# An antibody Fv against a helix-turn-helix regulator

A lysine projects from a helix in the middle of this binding site, within reach of both antibody chains. It belongs to the target, a helix-turn-helix transcriptional regulator from Hyphomicrobiales, shown here as what may be a single domain.

Target: MEKHIFAWDNVIMAPIKKPKQKLQRTFLKEWREYHNLSQEAAASSLNVSRTLLSKIENAKSPYTQQLMENAAVAYGCEVPDLIMRNPLDRDTVWSLQEQLKKATPDRRNDILTVVEAMLRPRTGTDG

Starting Fv: VH: EVQLVESGGGLVQPGGSLRLSCAASGFLISHYEMHWVRQAPGKGLEWVASISASGRYTSYADSVKGRFTISADTSKNTAYLQMNSLRAEDTAVYYCARLVEEDDDDDDDDDDYDEDYWGQGTLVTVSS VL: DIQMTQSPSSLSASVGDRVTITCRASQSVFDLLAWYQQKPGKAPKLLIYSADNLQSGVPSRFSGSRSGTDFTLTISSLQPEDFATYYCQQDAYYPFTFGQGTKVEIK

Modelled complex:
Amino acid sequence: MEKHIFAWDNVIMAPIKKPKQKLQRTFLKEWREYHNLSQEAAASSLNVSRTLLSKIENAKSPYTQQLMENAAVAYGCEVPDLIMRNPLDRDTVWSLQEQLKKATPDRRNDILTVVEAMLRPRTGTDG
Amino acid sequence: EVQLVESGGGLVQPGGSLRLSCAASGFLISHYEMHWVRQAPGKGLEWVASISASGRYTSYADSVKGRFTISADTSKNTAYLQMNSLRAEDTAVYYCARLVEEDDDDDDDDDDYDEDYWGQGTLVTVSS
Amino acid sequence: DIQMTQSPSSLSASVGDRVTITCRASQSVFDLLAWYQQKPGKAPKLLIYSADNLQSGVPSRFSGSRSGTDFTLTISSLQPEDFATYYCQQDAYYPFTFGQGTKVEIK
């Protein structure tokens, strides 16, 4: 399949598609998958067409505030989680942040002190 | 070759019922959202209803909600529109359609976009 | 419900003219807008999907563009076979909605 008309990886068709605005991906898809929901089911719950949800999940259309607030409720999380936390990734810093939020101030400070010490460069090596 | 063939239109009295059929060939309706779109004589297009590929989710225009029911029978590869409590303003040519959809695996370099497919339409006349 | 306001309702133009039809959504539908052509006695035919993507088999004289909630279908050089009625449709939110249509007549 020939895809080449331009020097930079452009879509070739007759006519030539213009470049779309580059949007950053969210974890909306991962949150939906975490709950084992099809796009049809999630779109129905979020009150959008399946096509719109697919475009938003694939960063072809921007999300709206209303969509993200509805998704947070539907997926049982907060809006920042939809943007920043992959629920399918068990070894994330985000899981640590949740534990720190639940800790007492003294325990949180102890944990942060240990983490800070472990993050300092070791003497004589770059690791 | 993809084809959609509507049938079941006709003359019906106000308050009556009618069931339209949309027989599909060349694709499986279990893979695509199916739609009904109507056009009153001399008027524009009006979207009426849709049913998801799974058959679980339906949507309706406000003008028909509670009176019309869209359904699908995958064993016959046929979509249906059950029309109850018909009114004079329901008089129209009814088209079934498979409209273009964004696929789940979107690649910006994809050259193979789906086409829309429409039936020839079936006339429903609601008249005393 | 999202209202799609299409203008003009009709127009007359000569072969070779540049024709512009507009469609405005009452709220954002992103780029989920399609343009259809319908000739008398026929089913509609898709011309443009996702605001500016030309459907396969459609002549390159047709193009679409978007500015916010305003969408434009352009025929760069009108041909005799372009005599038809044109509709926009949004597919972002249910219920899907069509514009009222624009009838294009050849002078």
């Amino acid at each position: 399949m020939e895809k080449h008309i331009f020097a930079w990886d452009n879509v070739i068709m007759a006519p030539i598609k213009k470049p779309k605005q580059k949007l950053q991906r969210t974890f909306l898809k991962e949150w939906r998958e975490y709950h084992n929901l099809s796009q049809e089911a999630a779109a129905s719950s979020l009150n959008v067409s399946r096509t719109l949800l697919s475009k938003i999940e694939n960063a072809k259309s921007p999300y709206t505030q209303q969509l993200m607030e509805n998704a947070a409720v539907a997926y049982g999380c907060e809006v920042p989680d939809l943007i920043m936390r992959n629920p399918l990734d068990r070894d994330t810093v985000w899981s640590l942040q949740e534990q720190l939020k639940k800790a007492t101030p003294d325990r949180r400070n102890d944990i942060l002190t240990v983490v800070e010490a472990m993050l300092r460069p070791r003497t004589g090596t770059d690791g | 070759e993809v084809q959609l063939v509507e049938s079941g239109g006709g003359l019906v009295q106000p308050g009556g019922s009618l069931r339209l059929s949309c027989a599909a060939s060349g694709f499986l309706i279990s893979h695509y959202e199916m739609h009904w779109v109507r056009q009153a004589p001399g008027k524009g297009l009006e979207w009426v209803a849709s049913i998801s590929a799974s058959g679980r989710y339906t949507s309706y225009a406000d003008s028909v909600k509670g009176r019309f029911t869209i359904s699908a029978d995958t064993s016959k590869n046929t979509a249906y529109l059950q029309m109850n409590s018909l009114r004079a303003e329901d008089t129209a040519v009814y088209y079934c359609a498979r409209l273009v959809e964004e696929d789940d695996d979107d690649d910006d370099d994809d050259d193979d976009y789906d086409e829309d497919y429409w039936g020839q339409g079936t006339l429903v006349t609601v008249s005393s | 419900d999202i209202q799609m306001t299409q203008s003009p309702s009709s127009l007359s133009a000569s072969v070779g003219d540049r024709v512009t039809i507009t469609c405005r959504a009452s709220q954002s539908v992103f780029d989920l807008l399609a343009w259809y052509q319908q000739k008398p006695g026929k089913a509609p035919k898709l011309l443009i999907y996702s605001a500016d993507n030309l459907q396969s088999g459609v002549p390159s004289r047709f193009s679409g563009s978007r500015s916010g909630t305003d969408f434009t279908l352009t025929i760069s050089s009108l041909q005799p076979e372009d005599f038809a009625t044109y509709y926009c449709q949004q597919d972002a939110y249910y219920p899907f909605t069509f514009g009222q249509g624009t009838k294009v007549e050849i002078k």

Every structure and binding outcome here comes from computation, and none from measurement. H: and L: mark the binder's heavy and light chains, each numbered sequentially. Unprefixed residues, such as that lysine, Lys55, are the target's. Each step alters the template, the best design so far.

## CDR-H3 beside Lys55

The first step is H:Asp104→Glu. The aspartate hydrogen-bonds to Gln39, makes a backbone hydrogen bond with Asn58 and sits near the like-charged Glu57. Should the binder carry this change, its affinity is predicted to rise, so the variant becomes the template.

The glutamate forms a salt bridge with Lys55, makes a backbone hydrogen bond with Ser54 and lies against both, along with Asn58 and Lys60. Its extra methylene probably helps it reach the lysine. Next door, H:Asp105 pairs with Lys29, though it also approaches Glu57.

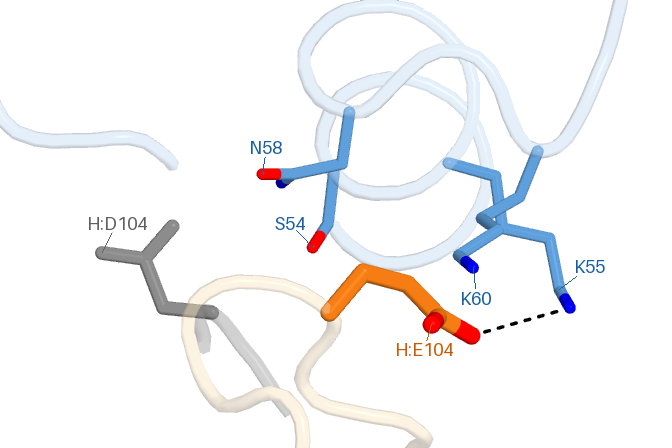
H:Asp104→Glu, with the old binder overlaid on the new pose, shows the old side chain in gray, the new in orange, and target Ser54, Lys55, Asn58 and Lys60 in blue. The close-ups each come from a single predicted structure, whose polar contacts are dashed; the text counts only contacts that most of the models share.

## CDR-L3 at Ser49

L:Phe96→Val shrinks a side chain that rests against Ser49. Its predicted effect on binding is an impairment. Valine makes no lasting target contact, presumably being too short, and H:Asp105 loses its links to Lys29 and Asn58.

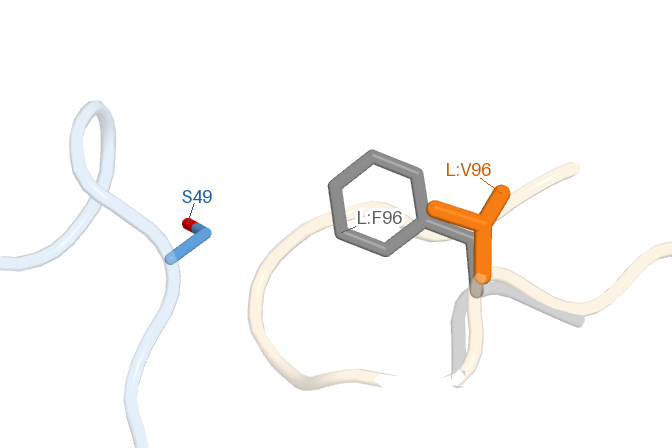
L:Phe96→Val is shown with target Ser49.

## CDR-H2 along the Glu40 helix

H:Ser54→Phe replaces a hydrogen-bond partner of Glu40. Versus the template, this variant is expected to be the weaker binder. Phenylalanine finds no stable contact, and H:Ser52 loses its own bond to Glu40. The carboxylate seems to prefer small hydroxyl donors to a bulky ring.

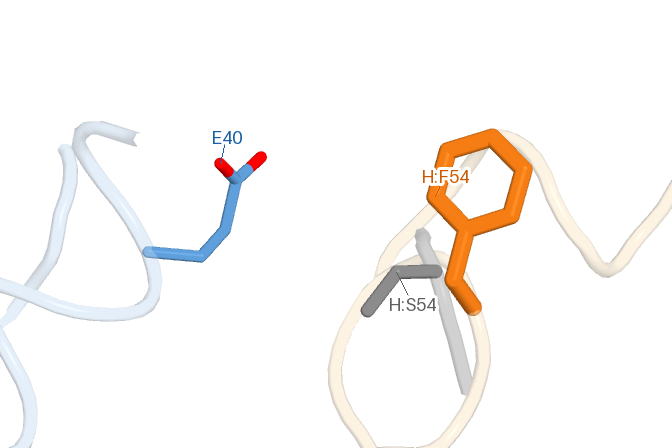
H:Ser54→Phe is shown with target Glu40.

Nearby, H:Tyr57→Asn removes a ring that lies across Glu40, Ala41 and Ser44. There is reason to expect that this makes binding weaker. Asparagine hydrogen-bonds to Glu40 and Ser44 but packs only against Ser44. Polar bonds, which must compete with water, apparently cannot replace the ring's broad coverage.

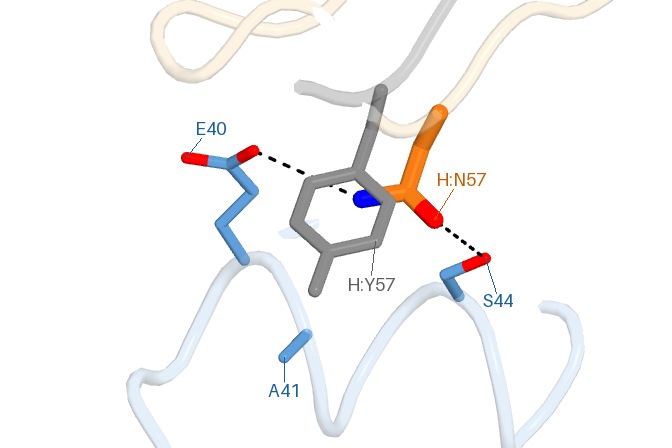
H:Tyr57→Asn is shown with target Glu40, Ala41 and Ser44.

## The light chain around Leu52

L:Leu32→Ile moves the branch point of a side chain nestled against Thr51, Leu52 and Lys55. The takeaway is that predicted binding deteriorates. Isoleucine touches the same residues, so the contacts do not explain the loss.

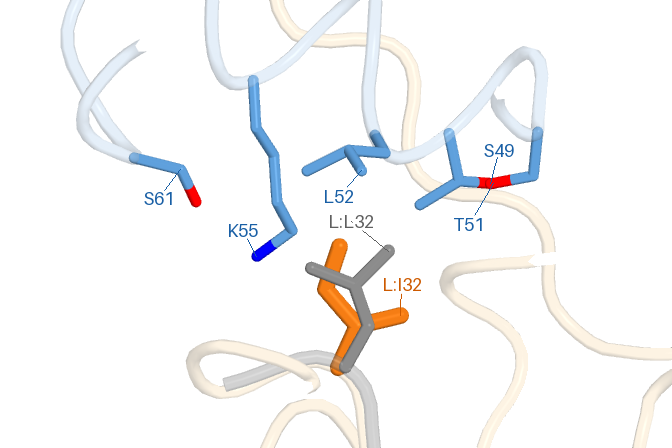
L:Leu32→Ile is shown with target Ser49, Thr51, Leu52, Lys55 and Ser61.

L:Ala92→Val enlarges a residue whose main chain hydrogen-bonds to Ser49. With this change, affinity is expected to fall sharply. The bonds survive and valine adds contact with Leu52, but H:Glu104 loses its packing on Ser54 and its hold on Lys55. The extra bulk may disturb how the whole Fv sits.

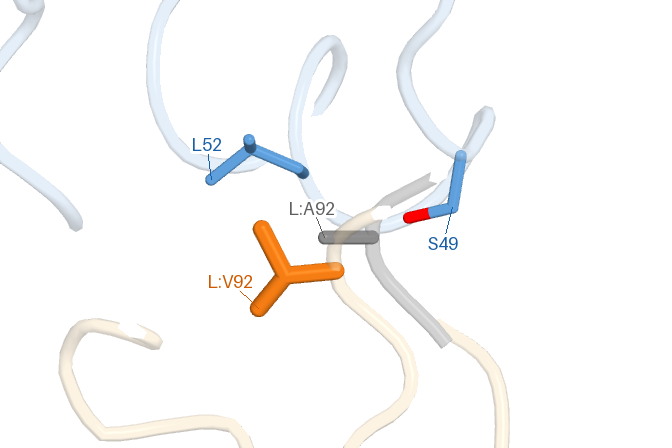
L:Ala92→Val is shown with target Ser49 and Leu52.

## Back at Glu40

H:Ser54→Asn swaps the hydroxyl that bonds to Glu40 for an amide. The computed result is impaired binding. Asparagine only grazes Glu40, and H:Ser52 again loses its bond. Taken with the phenylalanine result, this suggests that serine's size and geometry matter as well as its polarity.

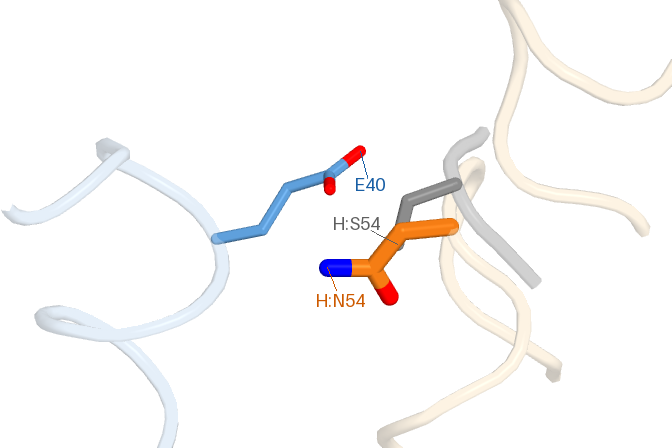
H:Ser54→Asn is shown with target Glu40.

## From Val48 to Lys55

L:Tyr93→Gly deletes a side chain that covers Val48 and Leu52. Compared with the template, this variant is predicted to be the weaker binder. Glycine just brushes Ser49, and both H:Glu102 and H:Glu104 give up contacts with Lys55. Uncovering the hydrophobic patch is a likely cost, and glycine may also loosen the loop.

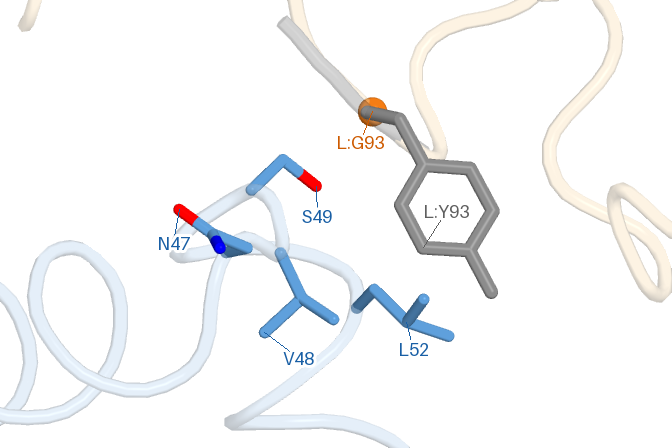
L:Tyr93→Gly is shown with target Asn47, Val48, Ser49 and Leu52.

L:Leu32→Val shortens the leucine that meets Thr51, Leu52 and Lys55. There is reason to expect binding that is neither stronger nor weaker, and the template stays.

The pose shifts, leaving valine against Lys55 alone. H:Glu102 gains packing on Thr51, Ser54 and Lys55, while H:Glu104 loses its Lys55 salt bridge and some packing. This rearrangement may compensate for the smaller side chain, so fewer contacts at one position need not mean a poorer interface.

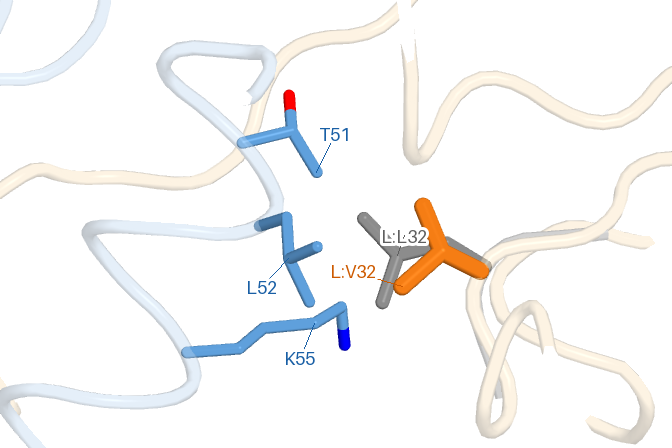
L:Leu32→Val, with the old binder overlaid on the new pose, is shown with target Thr51, Leu52 and Lys55.

## Across the heavy-chain loops

This step combines H:Tyr57→Asn, H:Asp103→Glu and H:Glu104→Trp. In the template, the tyrosine covers Glu40, Ala41 and Ser44, the aspartate skims Arg50 and Ser54, and the glutamate bridges to Lys55 amid Ser54, Asn58 and Lys60. Together, the changes are predicted to weaken binding greatly.

H:Asn57 bonds to Ser44 and H:Glu103 pairs with Arg50. H:Trp104 lies against Lys55, Asn58 and Lys60 but cannot form a salt bridge, and H:Asp105 lets go of Lys29. H:Tyr57→Asn was already unfavorable alone, but the shares of the other changes cannot be separated.

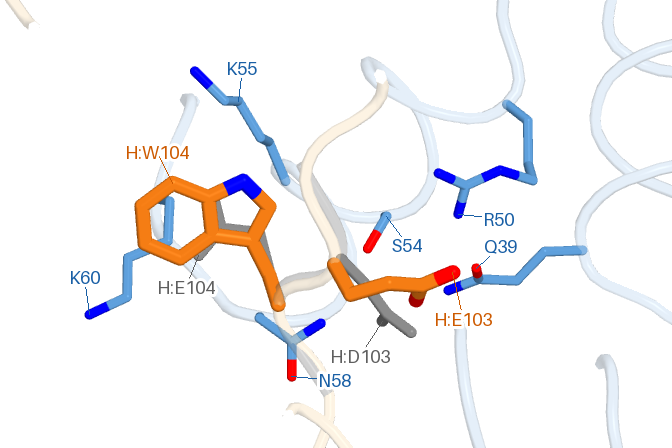
H:Glu104→Trp and H:Asp103→Glu are shown with target Gln39, Arg50, Ser54, Lys55, Asn58 and Lys60.

## The light chain at Ser49 and Lys55

L:Ala92→Leu revisits the residue whose backbone binds Ser49. Should the binder carry leucine here, its predicted affinity drops steeply. The model yields no reliable binding pose, so there are no new contacts to interpret. Alongside valine, the result suggests little room for more than a methyl group.

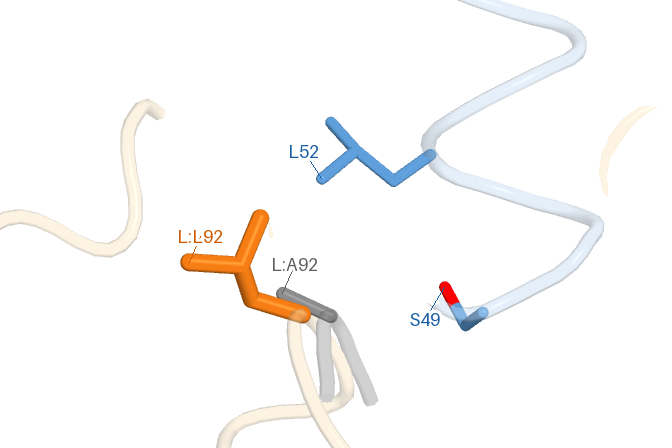
L:Ala92→Leu is shown with target Ser49 and Leu52.

L:Leu32→Asp puts a charge where leucine touches Thr51, Leu52 and Lys55. The expected outcome is a severe impairment. Aspartate forms a salt bridge with Lys55, but the leucine's packing disappears and H:Glu104 loses its own bridge. The lysine has merely changed partners, and another charge in this acid-rich, partly buried spot is probably costly.

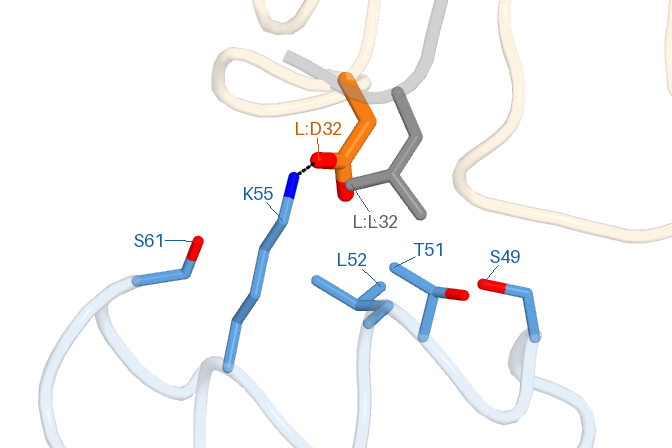
L:Leu32→Asp is shown with target Ser49, Thr51, Leu52, Lys55 and Ser61.

L:Asp91→Asn neutralizes a residue that makes a backbone hydrogen bond with Ser49. Versus the template, this variant is predicted to be the stronger binder, and it becomes the new template.

The Ser49 bond persists. H:Glu102 gains packing and a backbone bond with Thr51, while H:Asp105 leaves both Glu57 and Asn58. The aspartate had no salt bridge to the target, so removing its charge may lower the cost of shedding water.

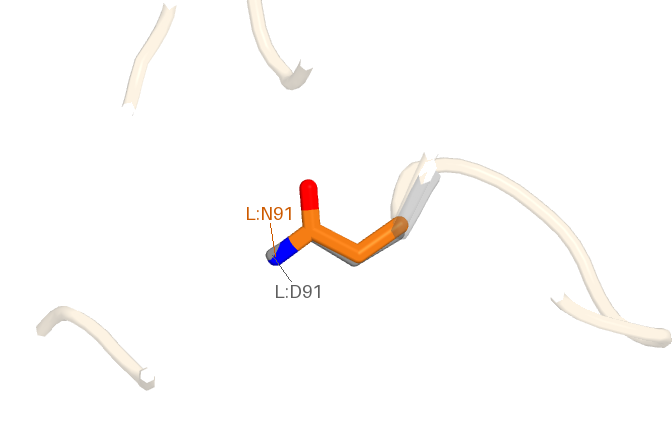
L:Asp91→Asn is shown with no target residue near enough to draw.

## CDR-H2 and the periphery

H:His31→Lys, H:Tyr57→Phe and L:Asn53→Thr arrive together. Only the tyrosine has lasting target contacts, with Glu40, Ala41 and Ser44. There is reason to expect that the combination makes binding stronger, and all three changes enter the template.

Phenylalanine covers the same patch, suggesting that the hydroxyl is dispensable, while H:Lys31 and L:Thr53 make no steady contact. H:Asp105 regains a bond to Asn58 as H:Glu104 loses one. These contacts do not explain the gain, and no single change can be credited.

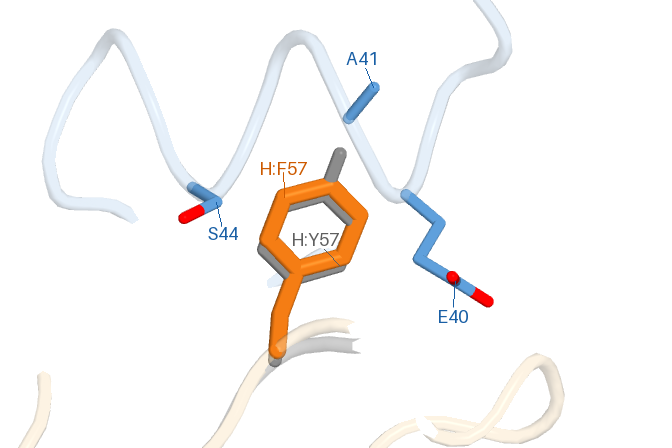
H:Tyr57→Phe is shown with target Glu40, Ala41 and Ser44.

## CDR-L1 at the Pro62 loop

L:Phe30→Leu replaces a ring that spans Leu52, Ser61, Pro62 and Thr64. The takeaway is that modelled binding deteriorates, so phenylalanine stays. Leucine reaches only Leu52 and Pro62. Although L:Asp31 gains a bond to Ser61, H:Glu104 loses its Lys55 bridge. This surface seems to suit a broad, flat side chain.

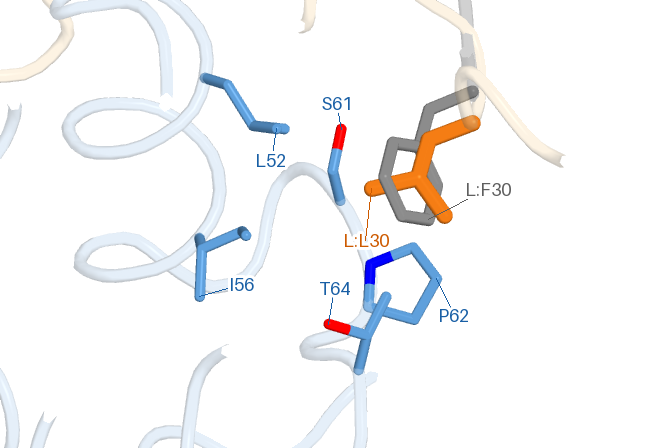
L:Phe30→Leu is shown with target Leu52, Ile56, Ser61, Pro62 and Thr64.

## What this target wants

The best design carries H:His31→Lys, H:Tyr57→Phe, H:Asp104→Glu, L:Asn53→Thr and L:Asp91→Asn. It is predicted to bind far better than the starting Fv, with a confidently modelled interface.

Final Fv: VH: EVQLVESGGGLVQPGGSLRLSCAASGFLISKYEMHWVRQAPGKGLEWVASISASGRFTSYADSVKGRFTISADTSKNTAYLQMNSLRAEDTAVYYCARLVEEDEDDDDDDDDYDEDYWGQGTLVTVSS VL: DIQMTQSPSSLSASVGDRVTITCRASQSVFDLLAWYQQKPGKAPKLLIYSADTLQSGVPSRFSGSRSGTDFTLTISSLQPEDFATYYCQQNAYYPFTFGQGTKVEIK

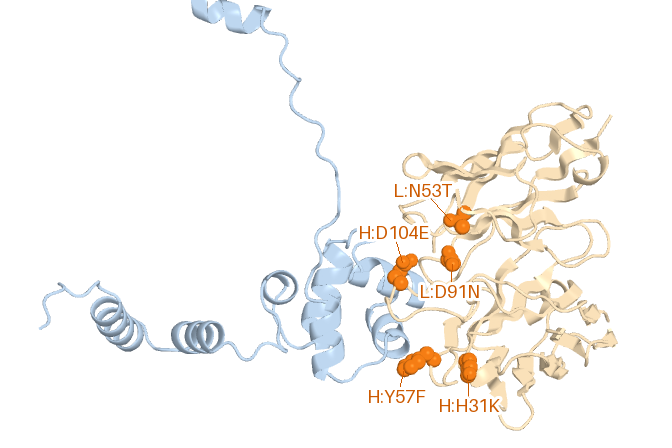
The whole final complex shows the target in pale blue, the binder in pale orange and the side chains that differ from the start as orange spheres.

The predictions favor an acid long enough to reach Lys55 at H:104, where glutamate joins H:Glu102 and L:Asp31 around the lysine. H:Glu101 pairs with Arg50 and H:Asp105 with Lys29, though neither position was varied. At Glu40, the predictions favor serine at H:54, working beside H:Ser52.

Aromatic rings are preferred at H:57 over the Glu40 helix, L:30 against the Pro62 loop, L:93 over Val48 and Leu52, and L:96 beside Ser49. The backbone contacts with Ser49 fare best with a small alanine at L:92 and a neutral asparagine at L:91. At L:32, leucine or valine serves, while isoleucine does less well.

Above all, the predictions argue against added bulk at L:92 and a negative charge at L:32. They also discourage enlarging H:Ser54 or trading the interface rings for smaller side chains, even ones that offer new hydrogen bonds.